Designing a minibinder against a DUF3168 domain-containing protein

The target is a DUF3168 domain-containing protein from Bacteroidales, or possibly one domain of it. The site spans several strands, their neighboring loops and part of a helix.

Target sequence: MINLLQYREYWEGVGRRVDSITEVLPVTIDEQMGKKIQSLPANSVNLFVFPPLAESDAKNVDNFKEVNKCVVFVMAKYDPQRRSSFDVLEQTQPIIDEVKSILLNDQRAGCPVMRVEVDSIDTAPETELYGRFAGWSIAFKVTSY

Starting binder, 79 residues: SKPAKSYFRILERYKNYGLSIAFFLLLLLLEHKEEFGDDFIEEYVDEAVKAFDEFKKENPDVSEEVIKNFNEIVERLRQ

Predicted structure:
């Protein structure tokens, strides 16, 4: 499977290369994460990084490989009484486009962290039931040996 | 209702990418639950529990840590 430390460091690097991203957050499902989400500044643009889910894609031990199912979210914290979620989608679309461009350019350059299956890349709007967050997700698959 | 359908739709979209995404939605909801009202939250939580129960039936190897974390978020939402 993908090395989780290298994966986190990769996305932290993406966040530094995209000026509009204010914070990169590895997602954990605990009280500390809930407190962190609550403390995020108004109008912050957050890159949420989920741990990959690795599934075997091998018929025997001698040809073992895994498909890693990956997702990241670029989510702006906003006031829904002042802005529509659609306005936030418009604001964040150039940001997710820049993130995707970086991902693809790194693949062309031979990314040492992961080999992305480019035809697996799905970008989706994220607006329902996110409370004071809206933005975009990128879901993709990575083969590892 | 609409809240229940929205949670099922998101769970279905991401179920194969890991449960952390479904639980993350519950964390975001918890931080803003007052904005949705008690009736909305109660209905949402009830449907989330149903969806998670179906997931556990389909995935009997789900860890006790995952179950514990889900139950803790649900408890906080019901308060």
């Amino acid at each position: 499977m993908i090395n989780l430390l290298q994966y986190r460091e990769y996305w932290e690097g993406v966040g530094r290369r995209v000026d509009s991203i204010t914070e990169v957050l590895p997602v954990t499902i605990d009280e500390q994460m809930g407190k962190k989400i609550q403390s995020l500044p108004a109008n912050s643009v957050n890159l949420f990084v989920f741990p990959p889910l690795a599934e075997s894609d091998a018929k025997n031990v001698d040809n073992f490989k895994e498909v890693n199912k990956c997702v990241v979210f670029v989510m702006a914290k906003y006031d829904p009484q002042r802005r529509s979620s659609f306005d936030v989608l418009e604001q964040t679309q150039p940001i997710i486009d820049e993130v995707k461009s970086i991902l693809l350019n790194d693949q062309r350059a031979g990314c040492p962290v992961m080999r992305v299956e480019v035809d697996s890349i799905d970008t989706a709007p994220e607006t329902e039931l996110y409370g004071r967050f809206a933005g975009w997700s990128i879901a993709f698959k990575v083969t590892s040996y | 209702s609409k809240p229940a359908k929205s949670y099922f739709r998101i769970l279905e979209r991401y179920k194969n990418y890991g449960l952390s995404i479904a639980f993350f939605l519950l964390l975001l909801l918890l931080e803003h639950k007052e904005e949705f009202g008690d009736d909305f939250i109660e209905e949402y939580v009830d449907e989330a529990v149903k969806a998670f129960d179906e997931f556990k039936k389909e995935n009997p190897d789900v860890s006790e840590e995952v179950i514990k974390n889900f139950n803790e978020i649900v408890e906080r939402l019901r308060q």

All structures and outcomes here are computed, and no binder has been made or measured. Each candidate applies one or more swaps to the baseline, the best design so far. The first baseline is the starting binder, which has no reliably modelled position on the target.

1. What does I10L/N16E do, in the binder's first helix and the loop after it? Prediction: Essentially no change. Leucine rearranges a hydrophobic side chain and glutamate adds a negative charge, but the binder's placement stays uncertain, so there are no dependable contacts to compare. Neither swap is kept.

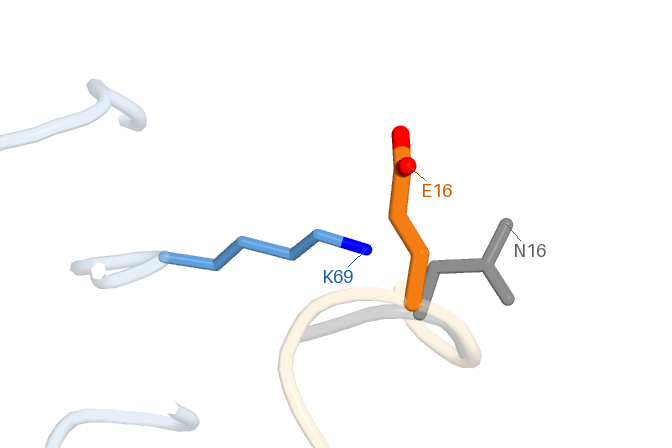
Binder swap N16E is shown with target K69, with the old side chain in gray, the new one in orange and target residues in blue. The close-ups each come from a single predicted structure, whose polar contacts are dashed; the discussion ignores those that don't recur across predictions.

2. How does P3A, at the start of the first helix, compare? Prediction: A gain. The binder now takes a defined position, with A3 just brushing target L129. That contact seems too light to explain the result, and replacing the rigid proline may instead change how the helix begins. P3A enters the baseline.

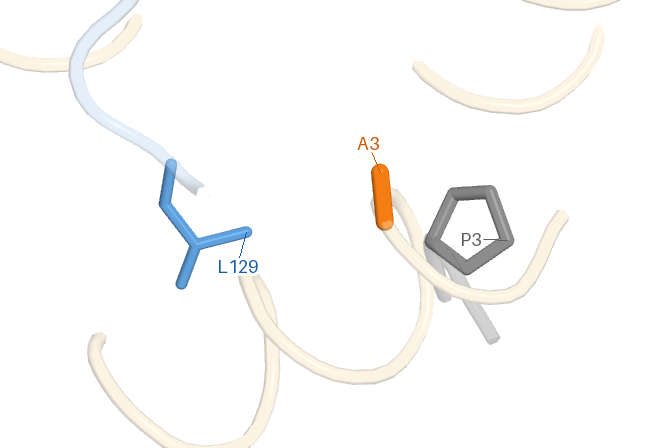
Binder swap P3A is shown with target L129.

3. What follows from F23Y in the second helix? Prediction: The swap brings a gain and is kept. Phenylalanine rests against target I29. Tyrosine preserves that contact, adds target T28 and hydrogen-bonds to the backbone of target D30, so its hydroxyl probably helps fix the ring against this loop. Elsewhere, binder F24 reaches target F73 and binder H32 engages target G131 and R132, while binder E31 and E35 lose contact with target G34 and R132, respectively.

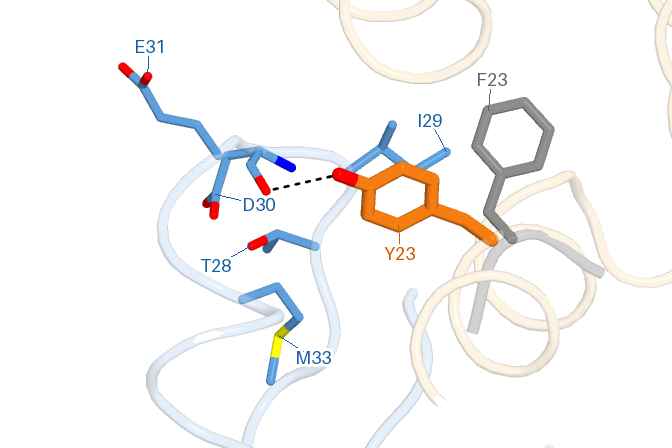
Binder swap F23Y is shown with target T28, I29, D30, E31 and M33.

4. How does S6N/I10M fare in the first helix? Prediction: A gain, and both swaps carry forward. Where serine only grazes target L129, N6 hydrogen-bonds to the backbone of target T127 and lies against E128. Position 10 trades target Y130 for F73, E126 and L129, plausibly because methionine is longer and more flexible than isoleucine. Binder K68 also forms a salt bridge with target E31, although binder E72 comes near the same negative charge. Neither swap can be credited alone.

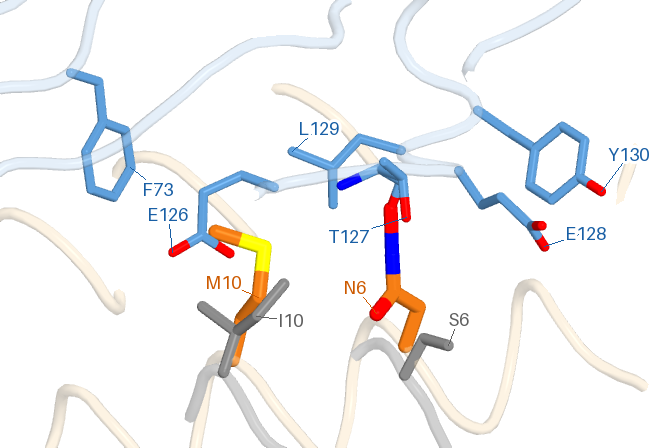
Binder swaps S6N/I10M are shown with target F73, E126, T127, E128, L129 and Y130.

5. What is the effect of Y23H/F24L/E31Q, all in the second helix? Prediction: A large loss, and the baseline stands. The binder no longer settles into a clear position. In the baseline, Y23 holds the target's T28 to D30 loop, F24 sits among target V27, I37, F48, F50 and F73, and binder E31 meets target Q38. Smaller side chains at 23 and 24 may fill these surfaces poorly, but the three swaps cannot be separated here.

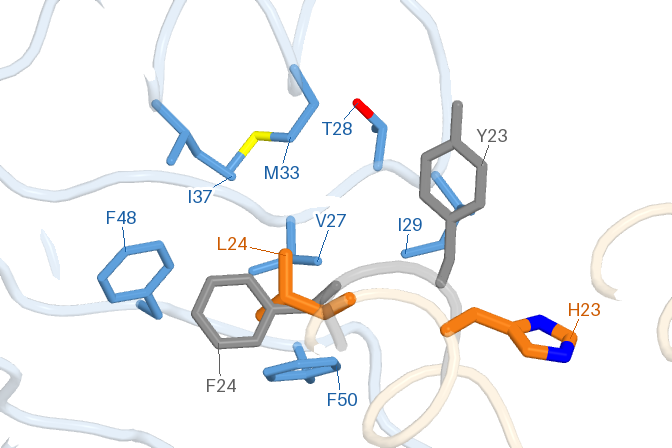
Binder swaps Y23H/F24L are shown with target V27, T28, I29, M33, I37, F48 and F50.

6. And E31Q on its own? Prediction: This is a large loss too, so binder E31 stays. Glutamate lies against target Q38, whereas glutamine only skims G34 and Q38. Binder F24, H32 and F55 lose contact with target F73, R132 and L53, respectively. The two side chains are similar in size, which suggests that the charge matters, though the contacts reveal no salt bridge to explain why. This swap alone could account for the previous candidate's loss.

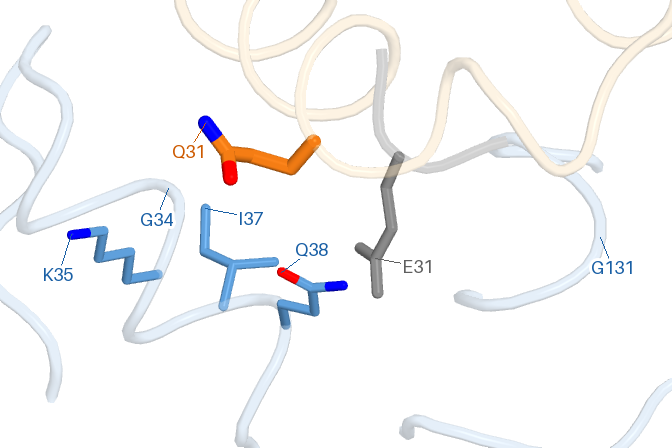
Binder swap E31Q is shown with target G34, K35, I37, Q38 and G131.

7. What does S20I do, early in the second helix? Prediction: The result is a large loss, and the swap is dropped. Serine lightly touches target V27, I29, F50 and P51, while isoleucine presses against all of them and T28. Binder L28 gains target I37, but binder F55 leaves target L53, and binder K68 and E72 both part from target E31. A bulky, branched side chain may be too much for this space, shifting the binder despite closer local contact.

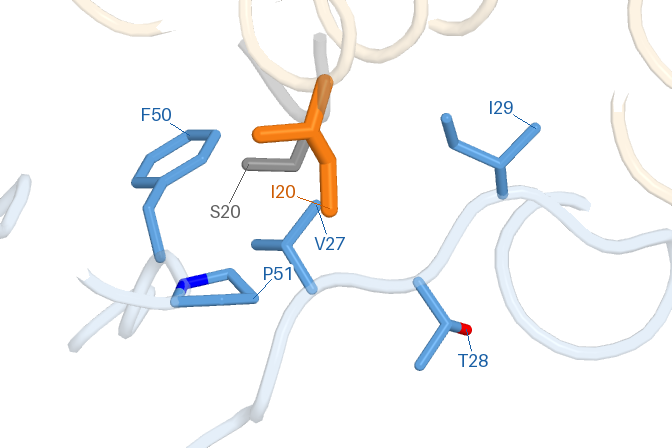
Binder swap S20I is shown with target V27, T28, I29, F50 and P51.

8. How does the neighboring swap L19I compare? Prediction: A gain, making I19 part of the baseline. Isoleucine touches target I29 more lightly than leucine does, but binder F70 now meets that residue. Binder F55 loses target L53, and binder E72 moves away from the like charge of target E31. Any benefit may come from these wider adjustments, since the contact at position 19 does not explain it.

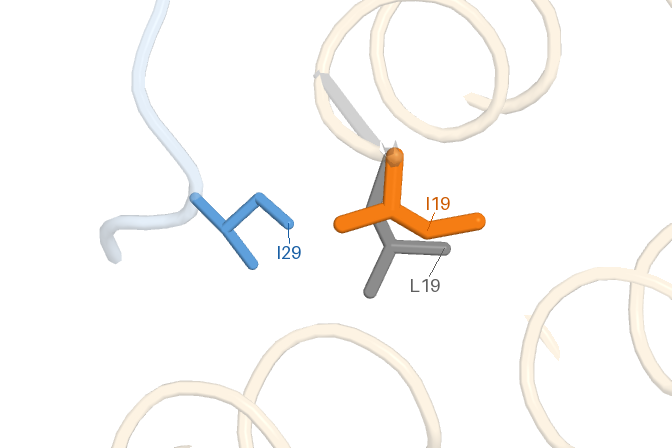
Binder swap L19I is shown with target I29.

9. What comes of N16G/I21P, in the loop and early in the second helix? Prediction: Together they give a gain, and both are kept. Glycine retains asparagine's backbone hydrogen bond to target K69, which needs no side chain. Proline keeps isoleucine's contact with target F50 but gives up V71. Binder Y14 gains target S137, while binder Y23 loses target M33 and binder F70 loses target I29. Glycine's freedom and proline's rigidity may suit the turn into the helix, but their separate effects are unknown.

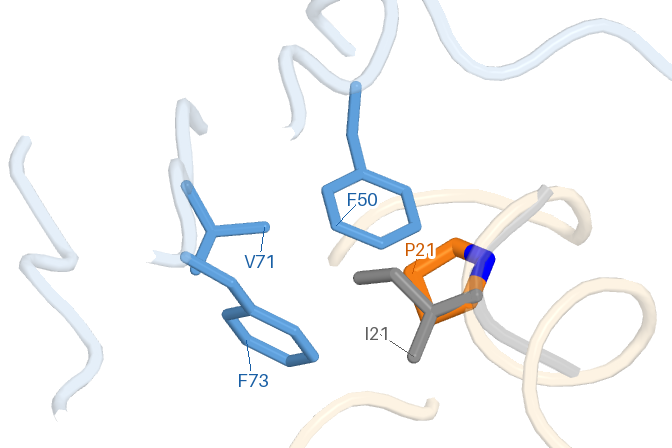
Binder swap I21P is shown with target F50, V71 and F73.

10. What happens with R9H in the first helix? Prediction: A large loss. Arginine forms a salt bridge with target E126, and with histidine the whole binder's placement becomes uncertain. Histidine is shorter and mostly uncharged, so it probably cannot replace that pairing. The baseline keeps R9.

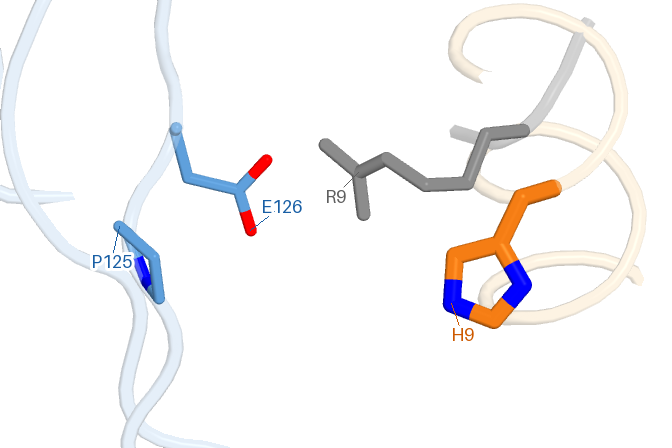
Binder swap R9H is shown with target P125 and E126.

11. How does R13M fare, one helical turn along? Prediction: It causes a large loss and is discarded. R13 makes salt bridges with target D122 and E126, whereas the methionine candidate has no dependable binding position. Methionine offers length without charge, which suggests that this acidic patch needs a positive partner.

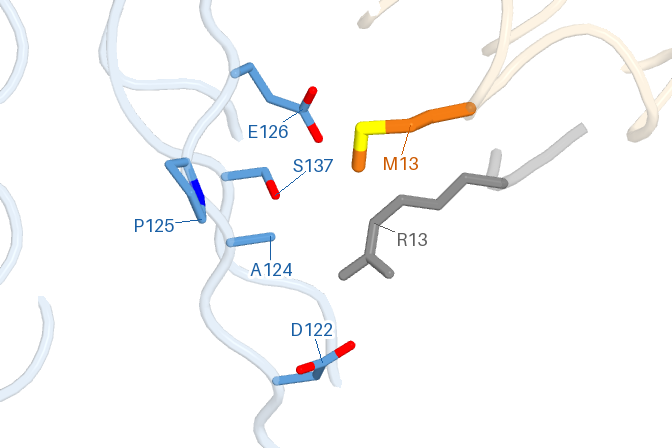
Binder swap R13M, laid onto the earlier design's pose, is shown with target D122, A124, P125, E126 and S137.

12. What does A4P/S20A/E35K do across the first two helices? Prediction: A gain, and all three join the baseline. Position 4 has no lasting target contact before or after. A20 keeps serine's light touch on target V27, I29, F50 and P51, consistent with a space that suits small residues. K35 gives up glutamate's salt bridge to target R132 and finds no stable partner. Meanwhile binder A3 settles against target L129, binder Y7 hydrogen-bonds to that residue's backbone, and binder Y23 regains target M33. The benefit may be indirect and cannot be assigned to one swap.

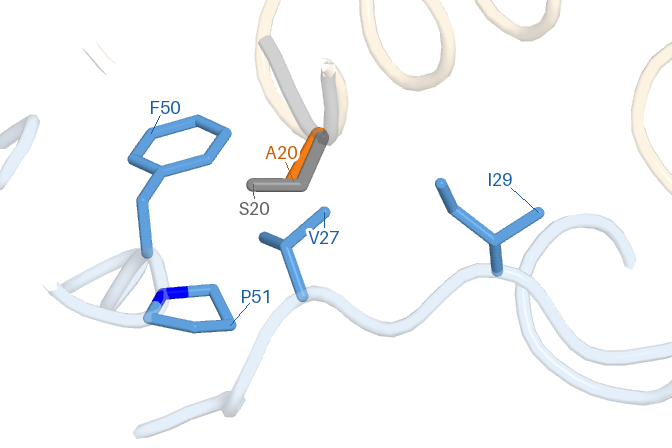
Binder swap S20A is shown with target V27, I29, F50 and P51.

13. What is the outcome of L27S/H32L in the second helix? Prediction: A large loss leaves the baseline unchanged. L27 covers target M33, G34 and I37, and H32 rests against target G131 and R132. With both replaced, no reliable pose emerges. Serine removes hydrophobic bulk facing the target helix, and leucine removes a polar ring facing the target loop. Either or both could be responsible.

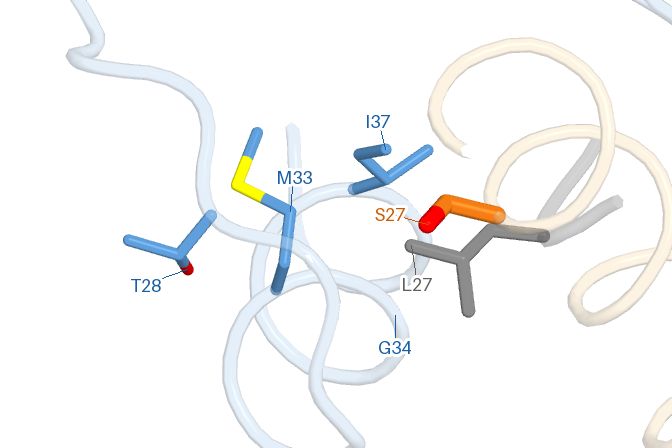
Binder swap L27S is shown with target T28, M33, G34 and I37.

14. How does Y7F/R13H compare, in the first helix? Prediction: The pair produces a large loss and is not kept. The binder's position is again unresolved. Phenylalanine lacks the hydroxyl available for Y7's hydrogen bond to the backbone of target L129, and histidine is a poor substitute in R13's salt bridges with target D122 and E126. The result agrees with R13M, so it does not establish what Y7F costs alone.

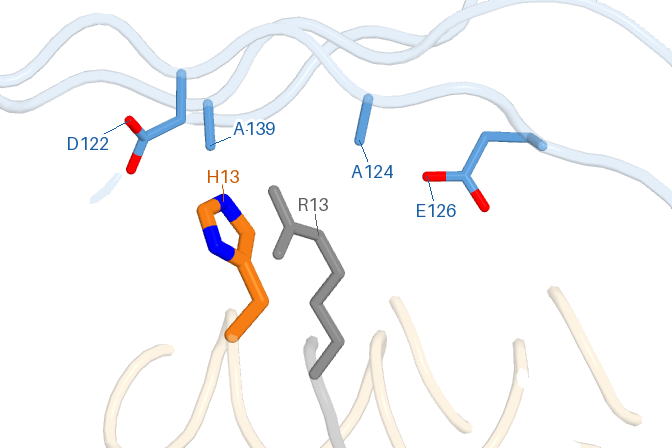
Binder swap R13H is shown with target D122, A124, E126 and A139.

15. What follows from R9Y/I19K, one swap in each of the first two helices? Prediction: A large loss, and neither is retained. No clear placement survives. Tyrosine cannot make R9's salt bridge to target E126, and lysine puts a charge where I19 lies against the hydrophobic target I29. The missing arginine could be enough, as R9H suggests, leaving the effect of I19K uncertain.

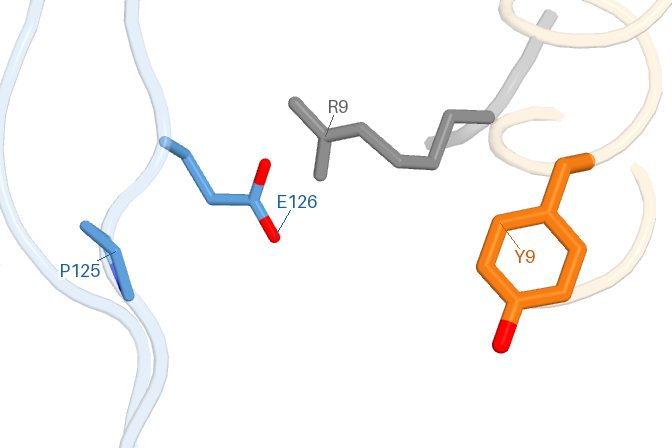
Binder swap R9Y, laid onto the earlier design's pose, is shown with target P125 and E126.

16. What does Y23W/E31L do in the second helix? Prediction: Here the loss is large, so the baseline holds. Tryptophan contacts target T28, I29, D30 and M33 but lacks tyrosine's hydrogen bond to the D30 backbone. Leucine sits against target I37 and Q38, where glutamate only brushes Q38. Binder L28 gains target I37, but binder A3 loses target L129 and Y130, and binder N6 loses its hydrogen bond to the backbone of target E128. Added hydrophobic contact apparently fails to offset these changes. As with E31Q, the lost charge may contribute, and Y23W is not isolated.

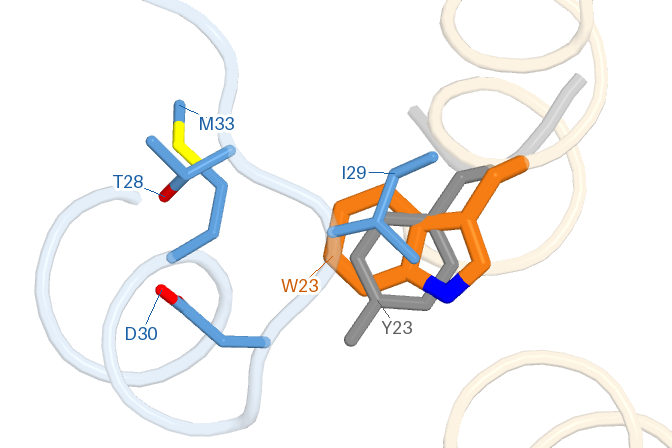
Binder swap Y23W is shown with target T28, I29, D30 and M33.

The best design overall is candidate 12, which carries P3A/A4P/S6N/I10M/N16G/L19I/S20A/I21P/F23Y/E35K. It shows a large predicted gain over the start and has a confidently modelled interface.

Final binder: SKAPKNYFRMLERYKGYGIAPAYFLLLLLLEHKEKFGDDFIEEYVDEAVKAFDEFKKENPDVSEEVIKNFNEIVERLRQ

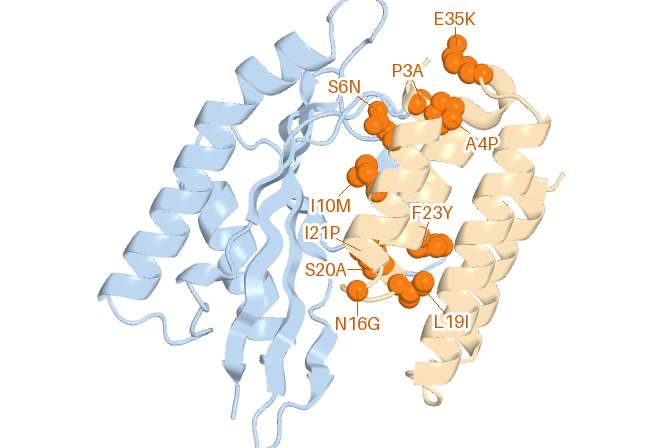
The whole final complex is shown with the target in pale blue, the binder in pale orange and the side chains that differ from the start as orange spheres.

What does this target want from a binder? Along the first helix, the predictions favor arginine at binder positions 9 and 13, facing the acidic patch of target D122 and E126. Beside them, the favored design has N6 and Y7 hydrogen-bonding to the target backbone from T127 to L129, M10 reaching target F73 and L129, and Y14 hydrogen-bonding to target E126 and S137. In the binder's loop, G16 bonds through its backbone to target K69, and Y17 covers the adjoining strands.

Along the second helix, the predictions favor isoleucine at 19, a small residue at 20, tyrosine at 23 for the backbone of target D30, and glutamate at 31. Binder F24 fills the hydrophobic patch around target F48, F50 and F73, L27 lies along the target helix, and H32 meets the target loop at G131 and R132, though these three are only ever changed alongside other swaps.

The predictions argue against removing either arginine, neutralizing binder E31 or crowding position 20. Added hydrophobic contact at one position can come with a predicted loss when contacts elsewhere give way.